How can a nanobody grip a surface where acidic side chains, which favor water or polar partners, lie beside a hydrophobic patch of leucine, tryptophan and proline? That is the problem posed by this site on the small subunit of assimilatory nitrite reductase (NAD(P)H) from Chloroflexota.

Target sequence: MTVAKVALPSPCNARQYIIHDSSRYATICTMARDIVRVAAYHDIPPGRMIYVEIDGLPIALANVAGVIYAFSDSCRHEGGPLSSGVLIGETVTCPWHGWTYNVRTGKAIVPPVGIRIPTYETRIEGNDVFVVLDWPD

Starting nanobody: QVQLVESGGGLVQAGGSLRLSCGASGTISRIYEMGWYRQASGKQRELVASIRSSGRIDYADSVKGRFTISRDNAKNTVYLQMNSLKPEDTAVYYCKAVSTSWGDLSAYWGQGTQVTVSS

Predicted complex (target, then binder):
């Protein structure tokens, strides 16, 4: 059984029942998942970050050795803009008070307090960068 | 943290109209989505209509052209105008809001309001 992946720009969520043997399979499109083109891939060179928004959500995109990571741009400390900070390897440092996070997992590194920032799945198709948002049910 | 209160449900004859309201209160940072879901007896909850802070609106196919969602951002309130009601619209209607909690997007739900459409 394969959960059908929604092709862009046709968002379809994970509540699918895949019925593929002559009986009808209903792909039930609930509004839990958006797949949004947010940038051109070449606009984010390795080691760089940019700011984007999806429906007002502030999102940073970071290129780490060719891989695009997406995470909340809002530092958990006081909301500092992480995309304006420092990216070294997989570590982003907030420009306001130096809180640091792993961009892959979102976990705070300094201070190591069990706090994380949201991270989002990315997809690269050609020169297009997409962010996958799963809106909570 | 976020509390949602629905109003406007009731009993109405087929072909009639109702207007639902849902106000959000509590500790609210920013609401990114508000919307309406419904659950008929014995069925799964389904999306009716939603509106995002960007202005994006989505409707279930079964209500397109009959229902209209709108919002008042200043009051954190969403409305559902339901016209040309049919018996199959009978359900408990739930308000949903999506906001941040501990840095993550979280959904908040109202207690629901009954809409009954008699034939």
């Amino acid at each position: 059984m394969t959960v059908a992946k929604v092709a862009l720009p046709s968002p379809c969520n994970a509540r699918q029942y895949i019925i593929h043997d002559s009986s009808r399979y209903a792909t039930i499109c609930t509004m839990a998942r958006d797949i949004v083109r947010v940038a051109a891939y070449h606009d984010i060179p390795p080691g760089r970050m940019i700011y984007v928004e999806i429906d007002g959500l502030p999102i940073a995109l970071a290129n780490v050795a060719g891989v695009i990571y997406a995470f909340s741009d809002s530092c958990r400390h006081e909301g500092g803009p992480l995309s304006s900070g420092v990216l070294i390897g997989e570590t982003v440092t907030c420009p306001w008070h130096g809180w640091t996070y792993n961009v892959r997992t979102g976990k705070a590194i300094v201070p190591p307090v069990g706090i994380r920032i949201p991270t989002y799945e990315t997809r690269i198709e050609g020169n297009d960068v997409f962010v996958v948002l799963d809106w909570p049910d | 943290q976020v509390q949602l209160v629905e109003s406007g449900g009731g009993l109405v004859q087929a072909g009639g109209s109702l207007r639902l309201s849902c106000g959000a209160s509590g500790t609210i940072s920013r609401i990114y989505e508000m919307g309406w879901y419904r659950q008929a007896s014995g069925k799964q909850r389904e999306l009716v209509a939603s509106i995002r802070s960007s202005g994006r609106i989505d409707y279930a196919d079964s209500v397109k052209g009959r229902f209209t969602i709108s919002r008042d951002n200043a009051k954190n309130t969403v409305y559902l105008q339901m016209n040309s009601l049919k018996p199959e619209d009978t359900a408990v209607y739930y308000c949903k809001a999506v906001s941040t909690s501990w840095g993550d997007l979280s959904a908040y739900w109202g207690q629901g309001t009954q809409v009954t459409v008699s034939s």

All structures and binding effects described here are computed, not measured in a laboratory. Each candidate is made from, and compared with, the best design so far, called the reference. Numbering runs sequentially along each chain rather than by an antibody scheme, and residues belong to the nanobody unless marked as the target's.

## Candidate 1: A107V

A107, in CDR3, rests against target P136 and D137. What does the branched side chain of A107V do there?

Result: Predicted affinity is lower. No reliable binding pose emerges, so crowding by valine is only a possible explanation.

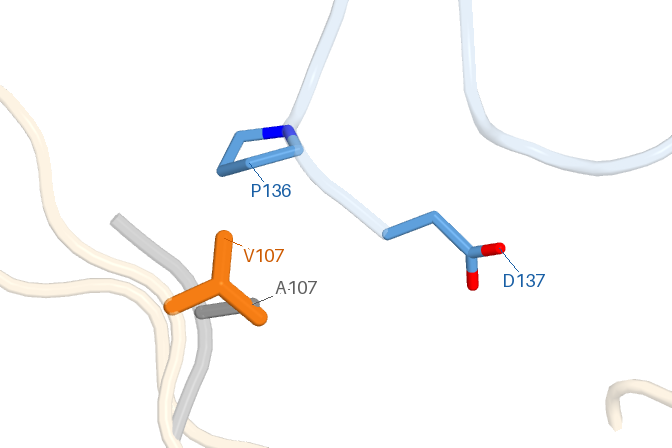
A107V overlaid on the reference pose near target P136 and D137, with the old side chain gray, the new one orange and target residues blue. Here and below, any dashes link polar atoms that lie close in one sampled model; the text goes by what most predictions agree on, which may be fewer bonds.

## Candidate 2: D104L

D104, in CDR3, only grazes target P118. What follows when D104L makes it hydrophobic?

Result: Predicted affinity is about the same, and the reference stands. Leucine settles against target P118 and the pose shifts, apparently without net benefit.

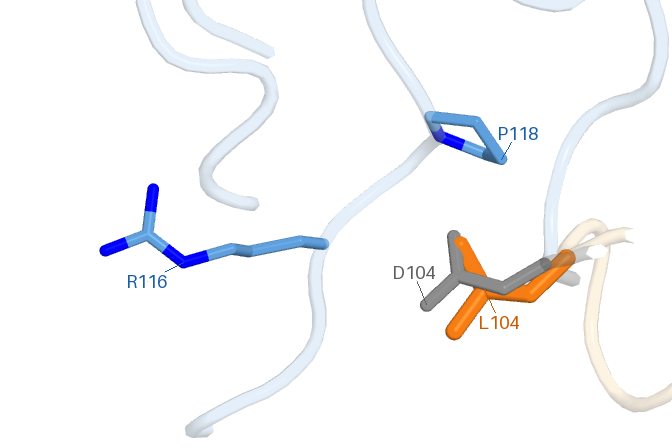
D104L beside target R116 and P118.

## Candidate 3: D104N

What if D104N removes the charge but keeps the shape of this residue at the edge of target P118?

Result: Predicted affinity is essentially unchanged, so aspartate stays. Asparagine makes the same glancing contact, suggesting that the charge matters little in this pose.

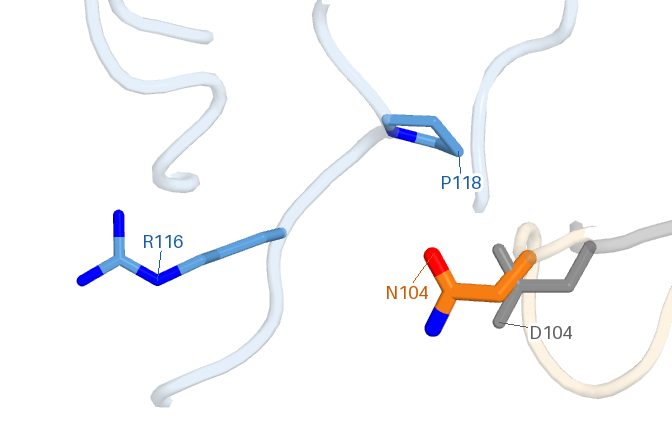
D104N beside target R116 and P118.

## Candidate 4: L105F

L105, in CDR3, lies on the hydrophobic patch of target L57, W135 and P136. How does an aromatic ring, L105F, fare?

Result: The mutation is expected to reduce affinity. The nanobody cannot be placed with confidence, though the ring may be too bulky for this spot.

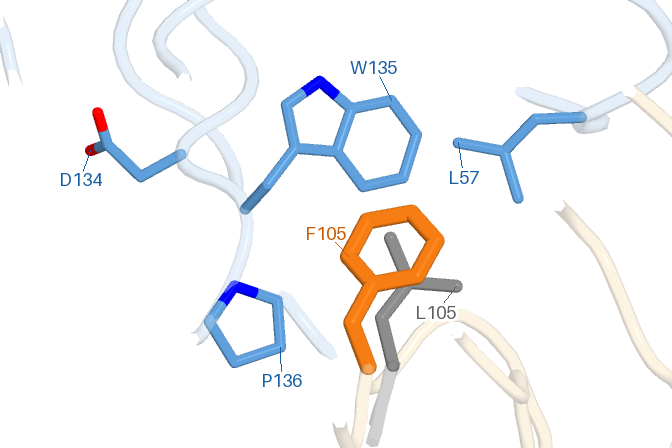
L105F among target L57, D134, W135 and P136.

## Candidate 5: L105G

What happens when L105G instead removes the side chain that meets target L57, W135 and P136?

Result: Predicted affinity is far lower, and the pose is uncertain. Glycine probably leaves the patch uncovered and may also loosen CDR3.

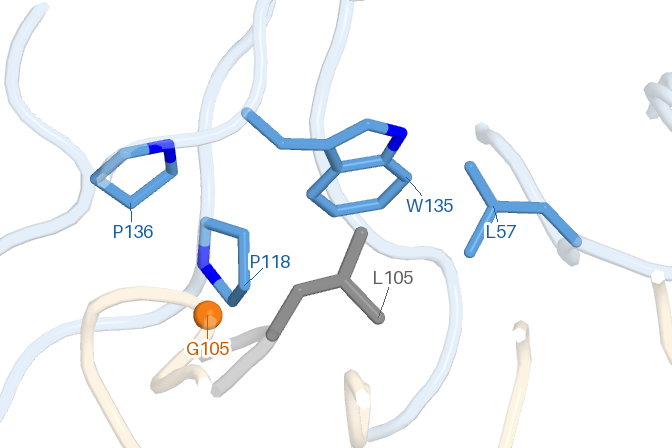
L105G with target L57, P118, W135 and P136.

## Candidate 6: R52S

R52, in CDR2, forms salt bridges with target D34 and D55 and leans on target D55 and W135. What does a short, neutral replacement, R52S, do?

Result: Predicted affinity decreases sharply, with no dependable pose. Serine presumably lacks the reach and positive charge that suit this acidic region.

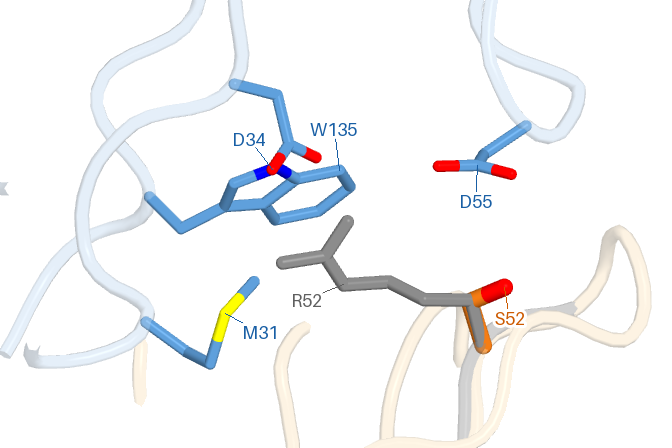
R52S overlaid on the reference pose near target M31, D34, D55 and W135.

## Candidate 7: W102Y

W102, in CDR3, hydrogen-bonds through its backbone to target R76. Does the smaller ring of W102Y make a difference?

Result: Predicted affinity holds level, and the mutation is not kept. The hydrogen bond persists, as is reasonable for a contact made by the main chain.

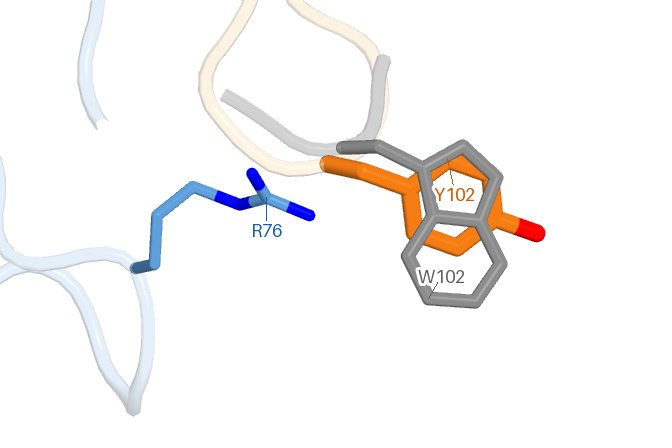
W102Y beside target R76.

## Candidate 8: Y32S

Y32, in CDR1, lies against target G56, L57 and W135. What comes of trading its ring for a small polar side chain in Y32S?

Result: Predicted affinity increases, and this candidate becomes the reference. S32 hydrogen-bonds to the backbone of target D55 and touches target D55 and W135. As the pose shifts, S54 exchanges packing on target D55 for a backbone hydrogen bond to it, and W102 reaches target C75 and E78. The smaller residue may let CDR1 and CDR2 fit more closely around target D55.

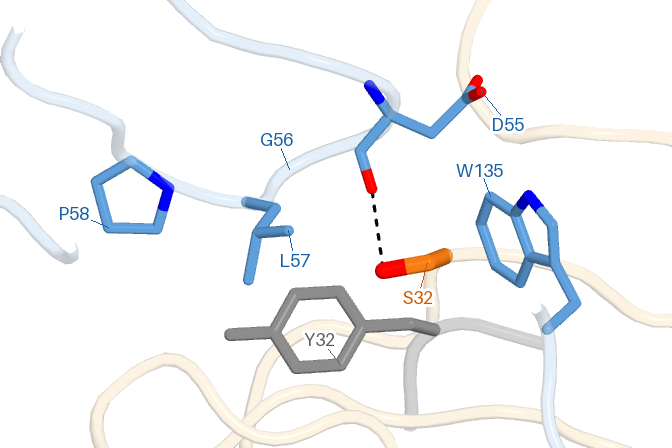
Y32S with target D55, G56, L57, P58 and W135.

## Candidate 9: E33L

E33, in CDR1, now touches target W135. How does E33L, which offers that ring a nonpolar neighbor, compare?

Result: Predicted affinity is similar, and the reference is unchanged. Leucine contacts the same tryptophan, with no evident advantage in this setting.

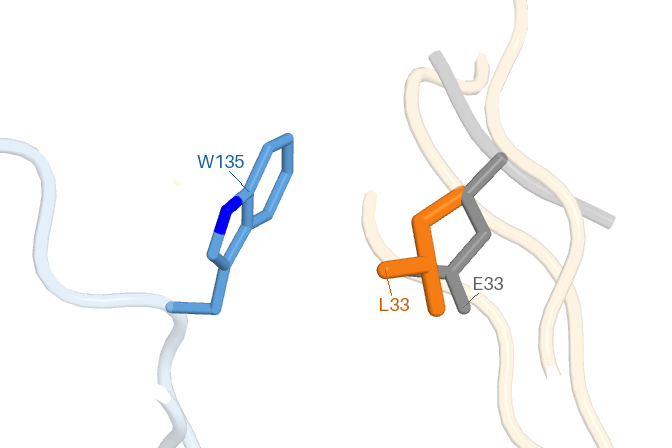
E33L beside target W135.

## Candidate 10: A107P

A107 still meets target P136 and D137. What is the effect of constraining its backbone with A107P?

Result: Predicted affinity decreases. Proline keeps contact with target P136 but not target D137. T100 gains contacts with target G56 and L57, while R30 leaves target G56 and S32 loses its hydrogen bond to target D55. These losses appear to outweigh the gains.

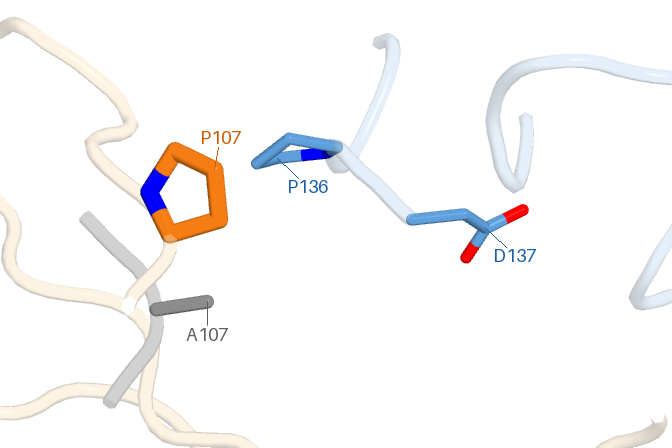
A107P beside target P136 and D137.

## Candidate 11: E33L and L105F

E33 touches target W135, and L105 covers target L57, W135 and P136. What do E33L and L105F do together?

Result: The pair is expected to reduce affinity. Both positions keep their partners, but the pose shifts and A107 parts from target D137. Since E33L alone is neutral on this reference, suspicion falls on phenylalanine.

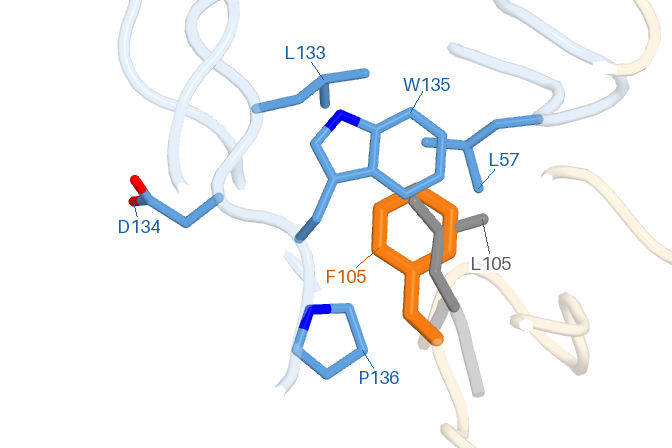
L105F in the double mutant, with target L57, L133, D134, W135 and P136.

## Candidate 12: L105F

With S32 in place, what does L105F alone do where leucine meets target L57, W135 and P136?

Result: Predicted affinity is again lower, so L105F suffices for a loss. The ring touches the same residues, but A107 again loses target D137, suggesting that extra bulk displaces the neighboring part of CDR3.

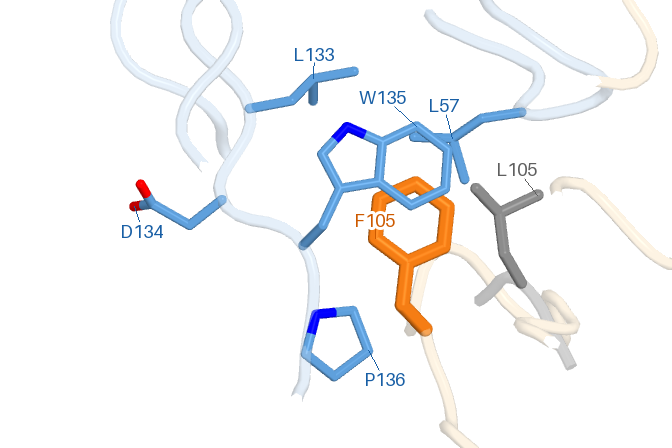
L105F with target L57, L133, D134, W135 and P136.

## Candidate 13: S54D

S54, in CDR2, hydrogen-bonds to target D55 through both backbone and side chain. How does the interface respond to S54D?

Result: Predicted affinity is much lower, and no trustworthy pose is found. The likely cause is that a hydroxyl donor gives way to a carboxylate that repels target D55.

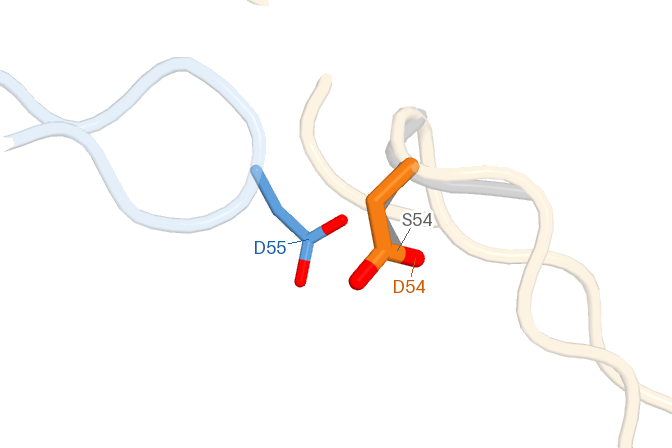
S54D overlaid on the reference pose beside target D55.

## Candidate 14: R52K and W102G

R52 pairs with target D34 and D55 and touches target W135, while W102 lies against target C75, R76, E78 and G79. What happens when R52K and W102G come together?

Result: Predicted affinity is higher, and both mutations enter the reference. K52 rests on target D55 and W135 without arginine's salt bridges, and the G102 backbone hydrogen-bonds to target R76. In the shifted pose, D104 forms a salt bridge with target R76 and L105 reaches target L133, while G103 loses its backbone hydrogen bond to target Y120. Glycine may let CDR3 resettle, but neither mutation is tested alone, so the credit cannot be assigned.

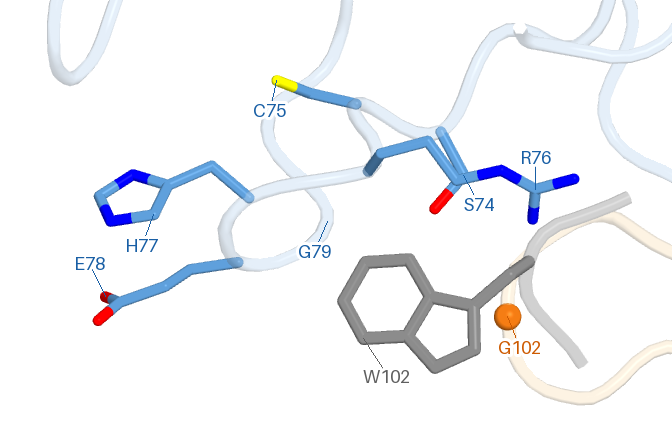
W102G in the double mutant, with target residues S74 through G79.

## Candidate 15: E33L

E33 still contacts target W135. What does E33L do alongside K52 and G102?

Result: Here it is expected to enhance affinity, and it joins the reference. L33 stays on target W135, the pose shifts, and K52 gains a salt bridge with target D34. Removing a nearby negative charge may free the lysine to pair with the target. That could explain the neutral outcome with R52, which already makes this bridge.

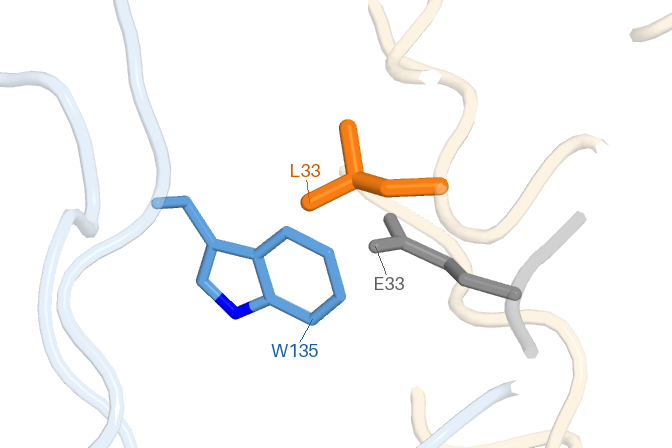
E33L beside target W135 in the design carrying K52 and G102.

## Candidate 16: R56E and K96R

R56, in CDR2, just brushes target D34. K96, in CDR3, hydrogen-bonds to the backbone of target P136 and forms a salt bridge with target D137. What follows from combining R56E and K96R?

Result: Predicted affinity decreases greatly. E56 has no stable target contact, and R96 keeps the hydrogen bond but not the salt bridge. The pose shifts, bringing T100 onto target G56 while S32 and S53 lose hydrogen bonds to target D55. Repulsion of glutamate by the acidic surface, a poorer fit for arginine, or both could be responsible.

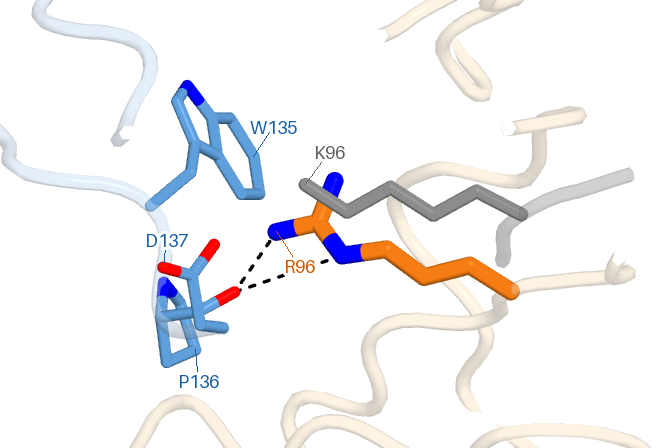
K96R in the double mutant, with target W135, P136 and D137.

## Candidate 17: S32I

S32 hydrogen-bonds to the backbone of target D55 and touches target D55 and W135. How does the larger, nonpolar S32I compare?

Result: Predicted affinity is lower, so serine stays. Isoleucine retains only target W135. The pose shifts: S53 and S54 lose backbone hydrogen bonds to target D55, and K96 loses its salt bridge. New contacts, including a salt bridge from R56 to target D55, apparently do not compensate. Like tyrosine, isoleucine may be too large for this polar network.

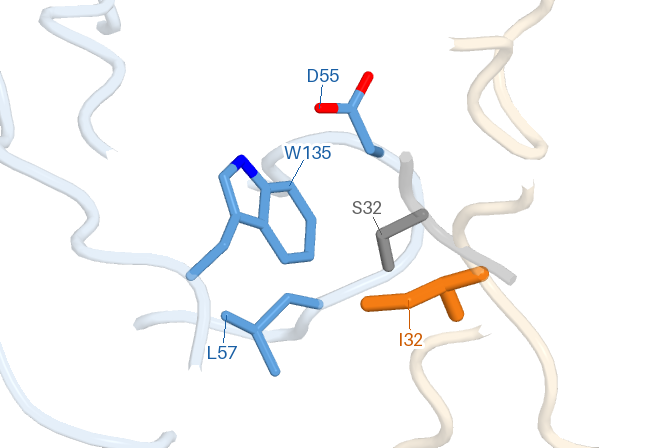
S32I with target D55, L57 and W135.

## Candidate 18: A107P

A107 remains against target P136 and D137. What does A107P do now that L33, K52 and G102 are present?

Result: Predicted affinity is about the same, and alanine is retained. Proline holds both contacts this time, which may explain why it is tolerated, although T100 loses touch with target L57.

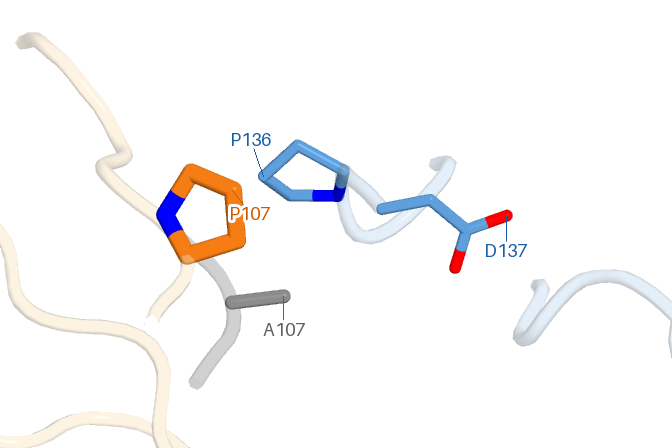
A107P beside target P136 and D137 in the design carrying L33, K52 and G102.

## What does this target want from a binder?

The best design is candidate 15, carrying Y32S, E33L, R52K and W102G. Its predicted affinity is far higher than that of the starting nanobody, and its interface is modelled with confidence.

Final sequence: QVQLVESGGGLVQAGGSLRLSCGASGTISRISLMGWYRQASGKQRELVASIKSSGRIDYADSVKGRFTISRDNAKNTVYLQMNSLKPEDTAVYYCKAVSTSGGDLSAYWGQGTQVTVSS

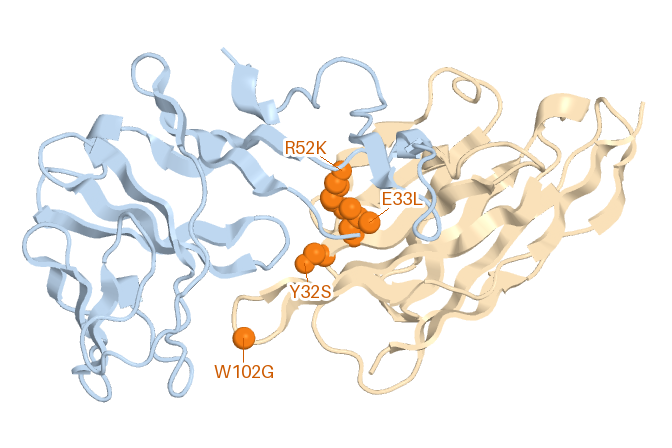
The whole final complex, with the target pale blue, the nanobody pale orange and side chains that differ from the start as orange spheres.

The predictions favor small hydrogen-bonding side chains around target D55, supplied by S32, S53 and S54. They also favor a long, positive residue at position 52, where lysine pairs with target D34 and touches target W135. Further salt bridges link R30 to target E53, K96 to target D137, and D104 to target R76.

On the hydrophobic patch of target L57, W135 and P136, the favored design uses modestly sized side chains: L33, V98, T100, L105 and A107. Leucine at 105 outperforms both a larger and a smaller residue. The benefit of L33 appears only alongside K52 and G102, which are themselves supported only as a pair.

The predictions argue against aspartate at 54, serine at 52, bulk at 32, valine at 107, and R56E combined with K96R, while proline at 107 is neutral at best. Overall, they favor hydrogen-bond donors and positive charges facing the target's acids, with compact, mostly aliphatic side chains covering the patch beside them.